User: The target is the T6SS immunity protein Tdi1 C-terminal domain-containing protein, from bacteria. The binder is a nanobody.
Target sequence: MEFIRKPSEEEIDNLLPQWTWLVPPTATPLMLSVFGDWLFGNPDGSLSVLSLLEGTYEQVAESSEGYNELNKSSEWCDEIFISSWFPIAIENDITPKKGECIGWQIHPIIGGEFSPNNLKIFSMSVYQALMSQLHAKIQGHGQ
Starting nanobody: EVQLVESGGGVVQPGGSLRLSCVASRIPYKLYLMAWYRQTPGNQRDWLATILRSGGSVYADSVKGRFTVSRDNAKNTVYLQMNSLRPEDTALYYCRDQYYQYWGQGTLVTVSS
What does the site look like, and how does the nanobody meet it?

Expert: Immunity proteins of this kind protect bacteria from type VI secretion toxins. The site mixes greasy and acidic residues. Leu53, Glu54, Ile82, Pro108, Ile109, Ile110, Gly111, Glu113 and Phe114 lie in loops, Thr56 in a strand, and Asp78, Glu79, Ile80, Ser84, Trp85, Ile138 and Gln139 in helices.

In the starting nanobody, which is the first template, CDR1 places Tyr32 on target Leu53 and Glu54, and Leu33 on Pro108, Ile109 and Phe114. CDR2 sets Thr50 and Leu52 against Ile109, Arg53 against Glu54, and Val58 against Ile138. In CDR3, Arg96 pairs with Glu113, while Tyr99 reaches Asp78, Ile82, Trp85 and Phe114. Residues are numbered straight along each chain, not by an antibody scheme.

Both the structures and the verdicts on binding come from computed models, not from laboratory measurement.

User: Take a candidate with Tyr32Ser in CDR1 and Tyr99Leu in CDR3. How does it fare?

Expert: The modelled interaction gets weaker, so the template stands. Ser32 hydrogen-bonds to target Glu54 but gives up the packing on Leu53. Leu99 still covers Ile82 and Phe114, yet loses Asp78 and Trp85. Leucine has no polar group to offer Asp78, which may be part of the cost, though the pair was only tried together.

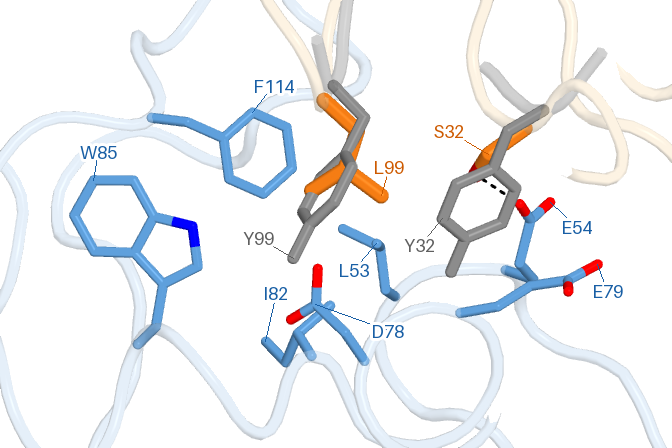
Tyr32Ser and Tyr99Leu near target Leu53, Glu54, Asp78 and Trp85, with old side chains gray, new ones orange and target residues blue. The close-ups each come from a single predicted structure, whose polar contacts are dashed; the description keeps to bonds found in a majority of the models.

User: What about Tyr32Asp with Ser54Asp, the second one in CDR2?

Expert: Again the predicted interaction weakens, and the template is unchanged. Asp32 only grazes target Glu54, where tyrosine had packed. Ser54 had light touches with Glu54, Thr56 and Glu58; Asp54 has no lasting contact. Two new negative charges beside target glutamates probably repel them.

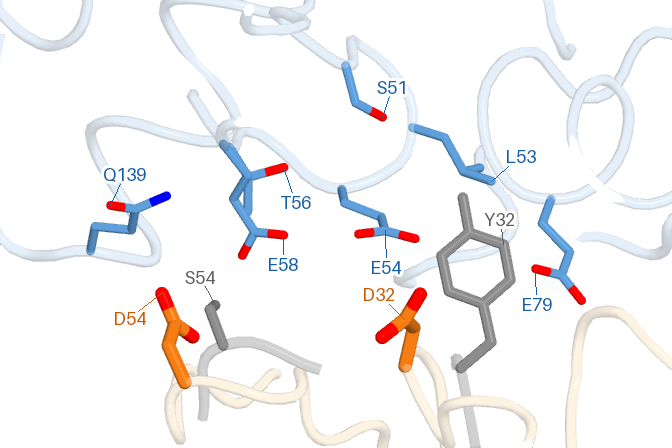
Tyr32Asp and Ser54Asp beside target Glu54, Thr56 and Glu58.

User: Next, two CDR2 substitutions: Arg53Lys and Val58Ile.

Expert: The modelled strength stays about level, and the template is kept. Lys53 trades arginine's salt bridge with target Glu54 for one with Glu58, and its backbone hydrogen-bonds to Glu54. Ile58 stays on Ile138 and adds Ile110. Both swaps preserve the character of the side chain, positive in one case and greasy in the other, which may be why little changes.

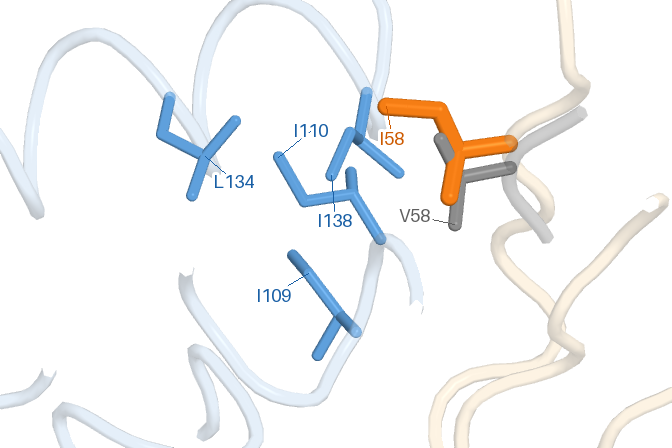
Val58Ile near target Ile110 and Ile138.

User: And Arg96Tyr with Tyr100Arg, both in CDR3?

Expert: There is no real change in predicted strength, so neither is carried forward. Tyr96 loses the salt bridge to target Glu113, while Arg100 forms one with Glu79, where Tyr100 had merely grazed Asp78. The pose also shifts, and framework Trp47 leaves Ile110 and Gly111. One charge pairing may be making up for the other.

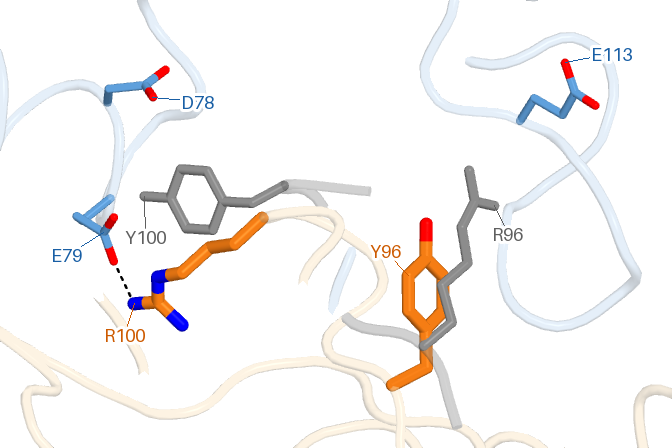
Arg96Tyr and Tyr100Arg with target Asp78, Glu79 and Glu113.

User: Consider Ser54Ala and Ser57Ala in CDR2.

Expert: Here the modelled interaction gets stronger, and both alanines enter the template. Their own contacts don't explain it: Ala54 just touches target Thr56, and Ala57 brushes Ile138 as serine did. The visible gains are in CDR1, where Tyr29, the Lys30 backbone and Tyr32 all now engage Glu79. Arg53 loses its salt bridge with Glu54. Which alanine matters is unresolved.

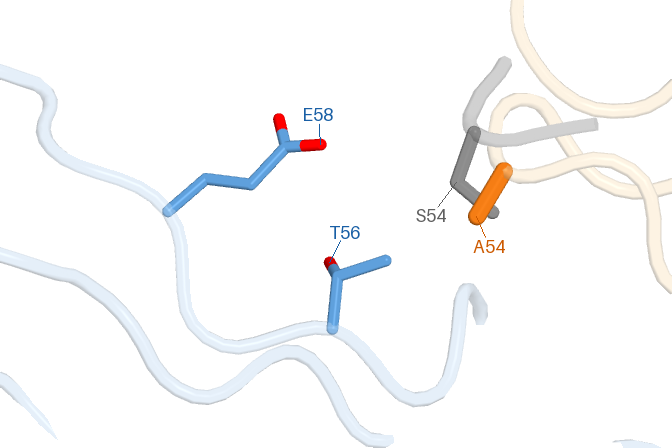
Ser54Ala near target Thr56 and Glu58.

User: On that updated template, what do Tyr32Asn and Tyr99Arg do?

Expert: They leave the predicted interaction roughly where it was, and the template stays. Asn32 hydrogen-bonds to target Glu54 but loses Glu79. Tyr99 had been bonded to Asp78, Ser84 and Trp85; Arg99 instead makes a salt bridge with Asp78 and rests on Phe114, leaving Ile82 and Trp85. A positive charge suits Asp78, which could offset the lost aromatic packing.

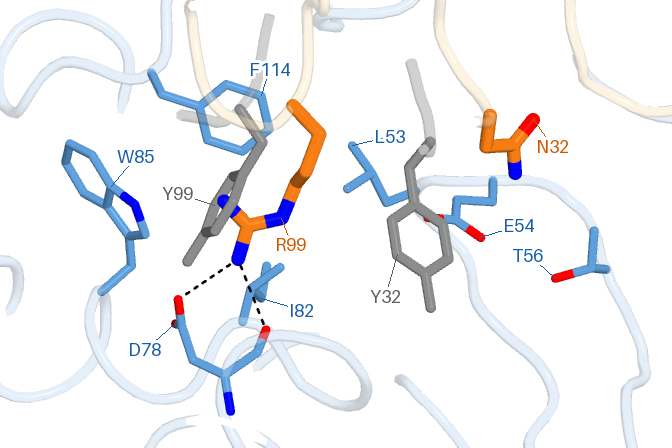
Tyr32Asn and Tyr99Arg near target Glu54, Asp78, Trp85 and Phe114.

User: Now Pro28Thr in CDR1 with Val58Ala in CDR2.

Expert: The interaction is predicted to be weaker, so the template holds. Residue 28 has no steady contact with the target before or after. Val58 had covered target Ile109, Ile110 and Ile138, and Ala58 keeps only Ile109. The smaller side chain likely leaves that greasy patch less well covered, though contacts between CDR1 and Glu79 also disappear.

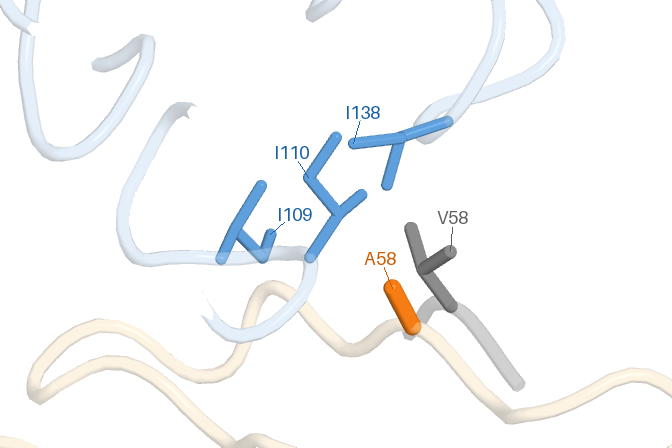
Val58Ala against target Ile109, Ile110 and Ile138.

User: How about the neighbouring CDR3 substitutions Gln98Lys and Tyr99Pro?

Expert: The modelled interaction becomes much weaker, and the template is retained. Lys98 still packs against target Phe114, as glutamine did. Pro99 also keeps Phe114 but gives up Asp78, Ile82, Ser84 and Trp85. Proline has neither an aromatic ring nor a polar side chain, a likely reason for the drop, although the lysine came with it.

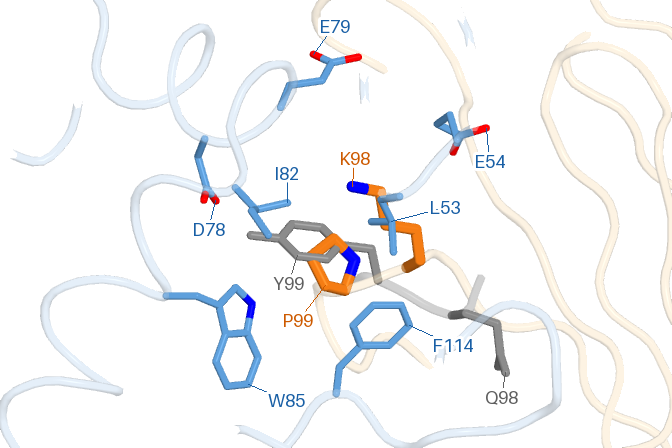
Gln98Lys and Tyr99Pro near target Asp78, Ile82, Trp85 and Phe114.

User: Then Leu52Phe in CDR2 and Tyr100Phe in CDR3?

Expert: Much weaker by prediction, and the template does not move. Leu52 had sat against target Glu54, Ile109, His135 and Ile138, while Tyr100 lightly touched Asp78 and Glu79. The model finds no dependable arrangement for the new pair, so there are no contacts to explain the fall or to divide the blame.

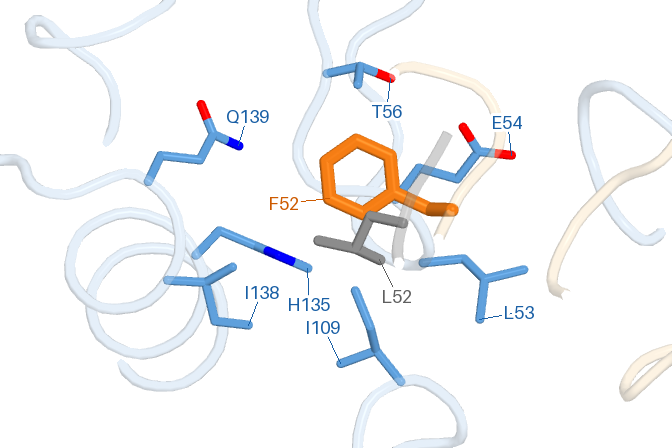
Leu52Phe near target Glu54, Ile109, His135 and Ile138.

User: Try Leu33Ile in CDR1 with Tyr99Arg in CDR3.

Expert: Predicted strength is essentially unchanged, so the template remains. Ile33 moves onto target Leu53, leaving Ile109 and Phe114 and losing a backbone hydrogen bond to Glu54. Arg99 bonds to the backbones of Asp78 and Glu79 and lies against Glu79 and Phe114. As with the earlier Arg99 candidate, its positive charge fits this acidic stretch and may compensate for losses.

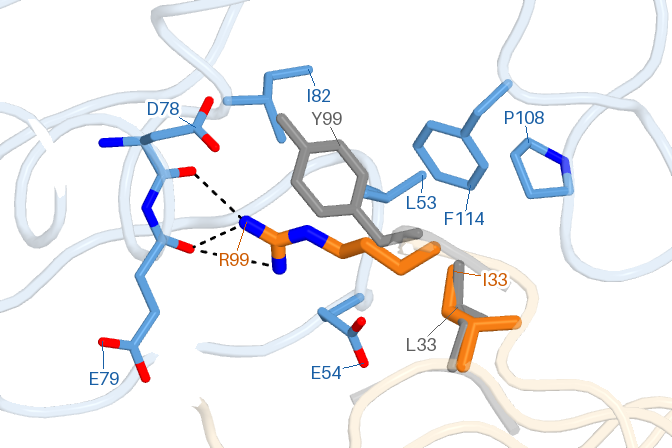
Leu33Ile and Tyr99Arg near target Leu53, Asp78, Glu79 and Phe114.

User: What happens with Lys30Asp in CDR1 and Arg96Thr in CDR3?

Expert: The modelled interaction gets far weaker, leaving the template as it was. Asp30 loses the backbone hydrogen bond to target Glu79, and Thr96 loses the salt bridge to Glu113. Swapping positive for negative near Glu79 probably hurts. The loss at 96 is harder to judge, since Arg96Tyr came through level in a shifted pose with a new arginine nearby.

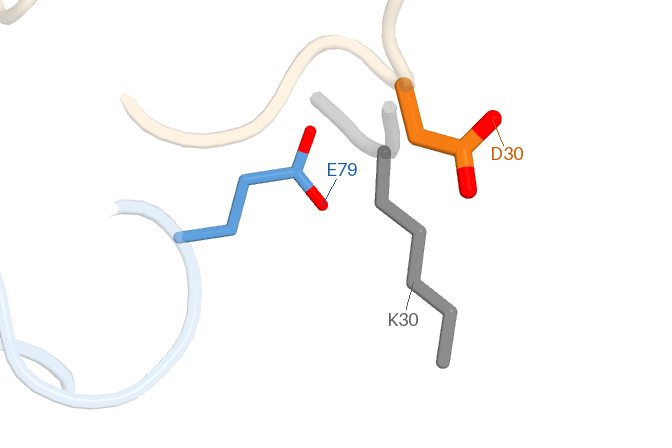
Lys30Asp beside target Glu79.

User: Leu33Asn in CDR1 and Val58Phe in CDR2?

Expert: This pair is predicted to bind much more weakly, and is not adopted. Leu33 had rested on target Ile109 and Phe114, and Val58 on Ile109, Ile110 and Ile138. No reliable pose emerges for the candidate, so the contacts can't say why. A polar asparagine in a greasy spot and a bulky phenylalanine are both plausible culprits.

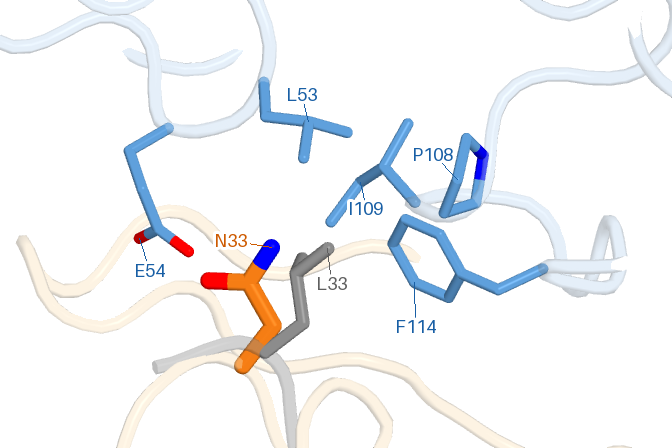
Leu33Asn, laid onto the template's pose, near target Pro108, Ile109 and Phe114.

User: Next, Arg53Lys and Ala57Ile, both in CDR2.

Expert: The computed interaction weakens, so the template keeps Arg53 and Ala57. Lys53 only skims target Glu54 and Glu58, without arginine's backbone hydrogen bond to Glu54. Ile57 touches Ile138 no more firmly than alanine did. Tyr29, Lys30 and Tyr32 also lose their contacts with Glu79. Since Arg53Lys was level beside Val58Ile, lysine alone is not clearly at fault.

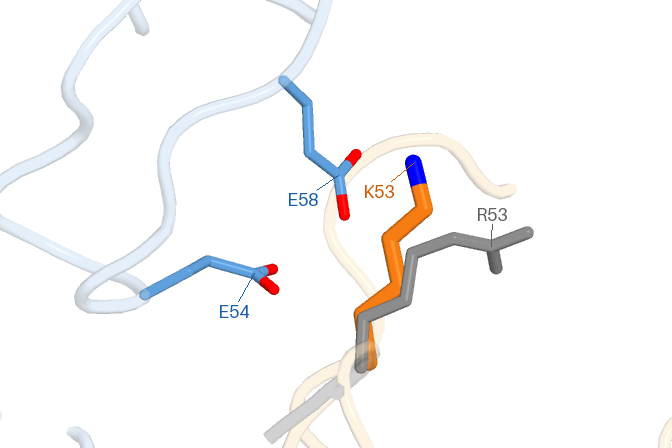
Arg53Lys near target Glu54 and Glu58.

User: And Ala54Gly with Val58Ala?

Expert: Weaker again in the model, with no change to the template. Gly54 loses the faint touch on target Thr56. Ala58 once more keeps Ile109 but drops Ile110 and Ile138. That repeats the pattern of the earlier Val58Ala candidate and suggests alanine is too small here, though it had a partner both times.

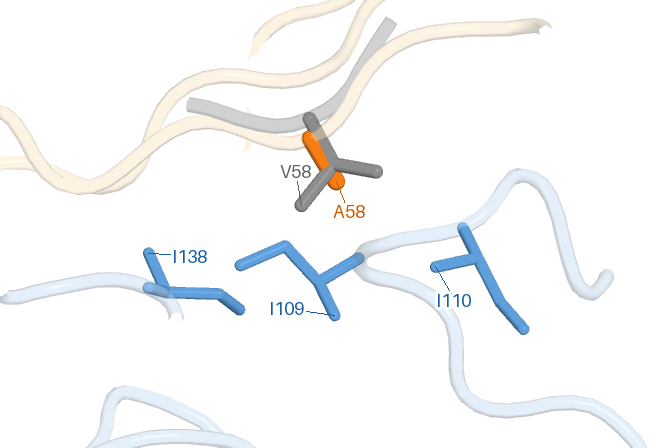
Val58Ala, in the candidate with Ala54Gly, near target Ile109, Ile110 and Ile138.

User: Thr50Gly and Leu52Tyr, again in CDR2?

Expert: The predicted interaction is much weaker, and the template stays put. Gly50 has no side chain to hydrogen-bond to the backbone of target Ile109, as threonine did, and barely meets that residue. Tyr52 holds Glu54, Ile109 and Ile138 and adds a hydrogen bond to Gln139, while losing His135. The loss at 50 looks the likelier cause, but the two were not separated.

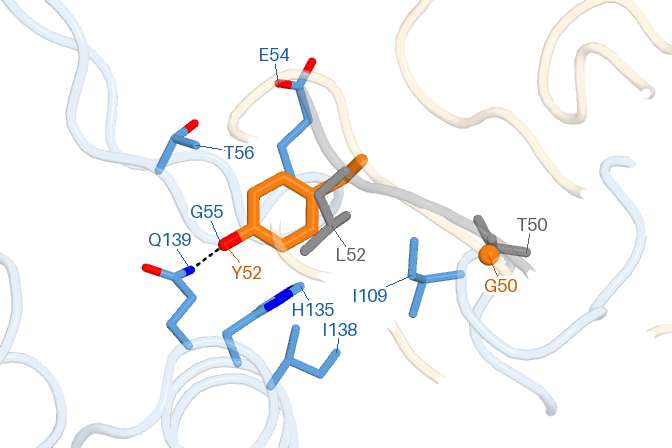
Thr50Gly and Leu52Tyr near target Glu54, Ile109, Ile138 and Gln139.

User: Now Leu52Asn with Gly56Arg, also in CDR2.

Expert: The modelled interaction gets stronger, and both substitutions join the template. Asn52 gives up leucine's greasy contacts with target Ile109, His135 and Ile138 for a hydrogen bond to the backbone of Glu54. Arg56 packs against Ile138 and Gln139, where glycine only brushed Ile109 and Ile138. The longer side chain may recover some of the cover lost at 52, but the credit can't be split.

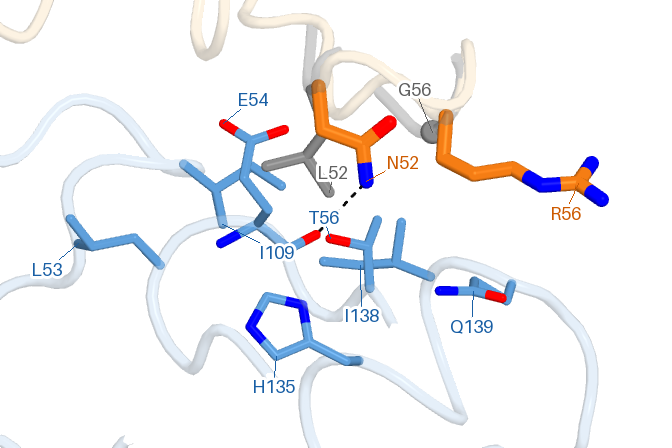
Leu52Asn and Gly56Arg near target Glu54, Ile109, Ile138 and Gln139.

User: Which design is the overall best, and what does this target want from a binder?

Expert: The best is the last template, with Leu52Asn, Ser54Ala, Gly56Arg and Ser57Ala. Its interaction is predicted to be far stronger than the starting nanobody's.
Final nanobody: EVQLVESGGGVVQPGGSLRLSCVASRIPYKLYLMAWYRQTPGNQRDWLATINRAGRAVYADSVKGRFTVSRDNAKNTVYLQMNSLRPEDTALYYCRDQYYQYWGQGTLVTVSS

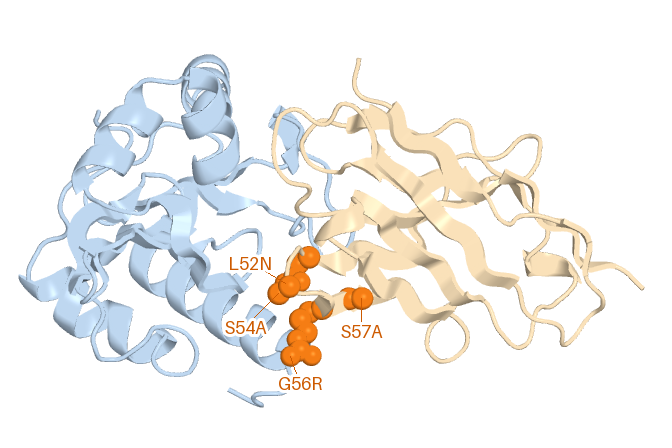
The whole modelled complex, target pale blue and nanobody pale orange, with the side chains that differ from the start as orange spheres.

The predictions favor an aromatic, polar-tipped tyrosine at 99, reaching target Asp78, Ser84, Trp85 and Phe114. Arginine was tolerated there, while leucine and proline appeared only in weaker candidates. At 58, a mid-sized greasy side chain suits Ile110 and Ile138: valine or isoleucine, rather than alanine or, less certainly, phenylalanine. Leucine at 33 serves the greasy surface around Pro108 and Ile109, and threonine at 50 holds the backbone of Ile109.

Around Glu54, Glu79 and Glu113, the models favor positive or neutral polar side chains. Arg96 pairs with Glu113, Tyr32 meets Glu54 and Glu79, and added aspartates at 30, 32 and 54 came only with weaker predictions. In CDR2, small alanines at 54 and 57, asparagine at 52 and a long arginine at 56 belong to the strongest design, whereas phenylalanine or tyrosine at 52 came with large losses. Most of these substitutions were made in pairs, so each single-position lesson is a lead to test, not a settled rule.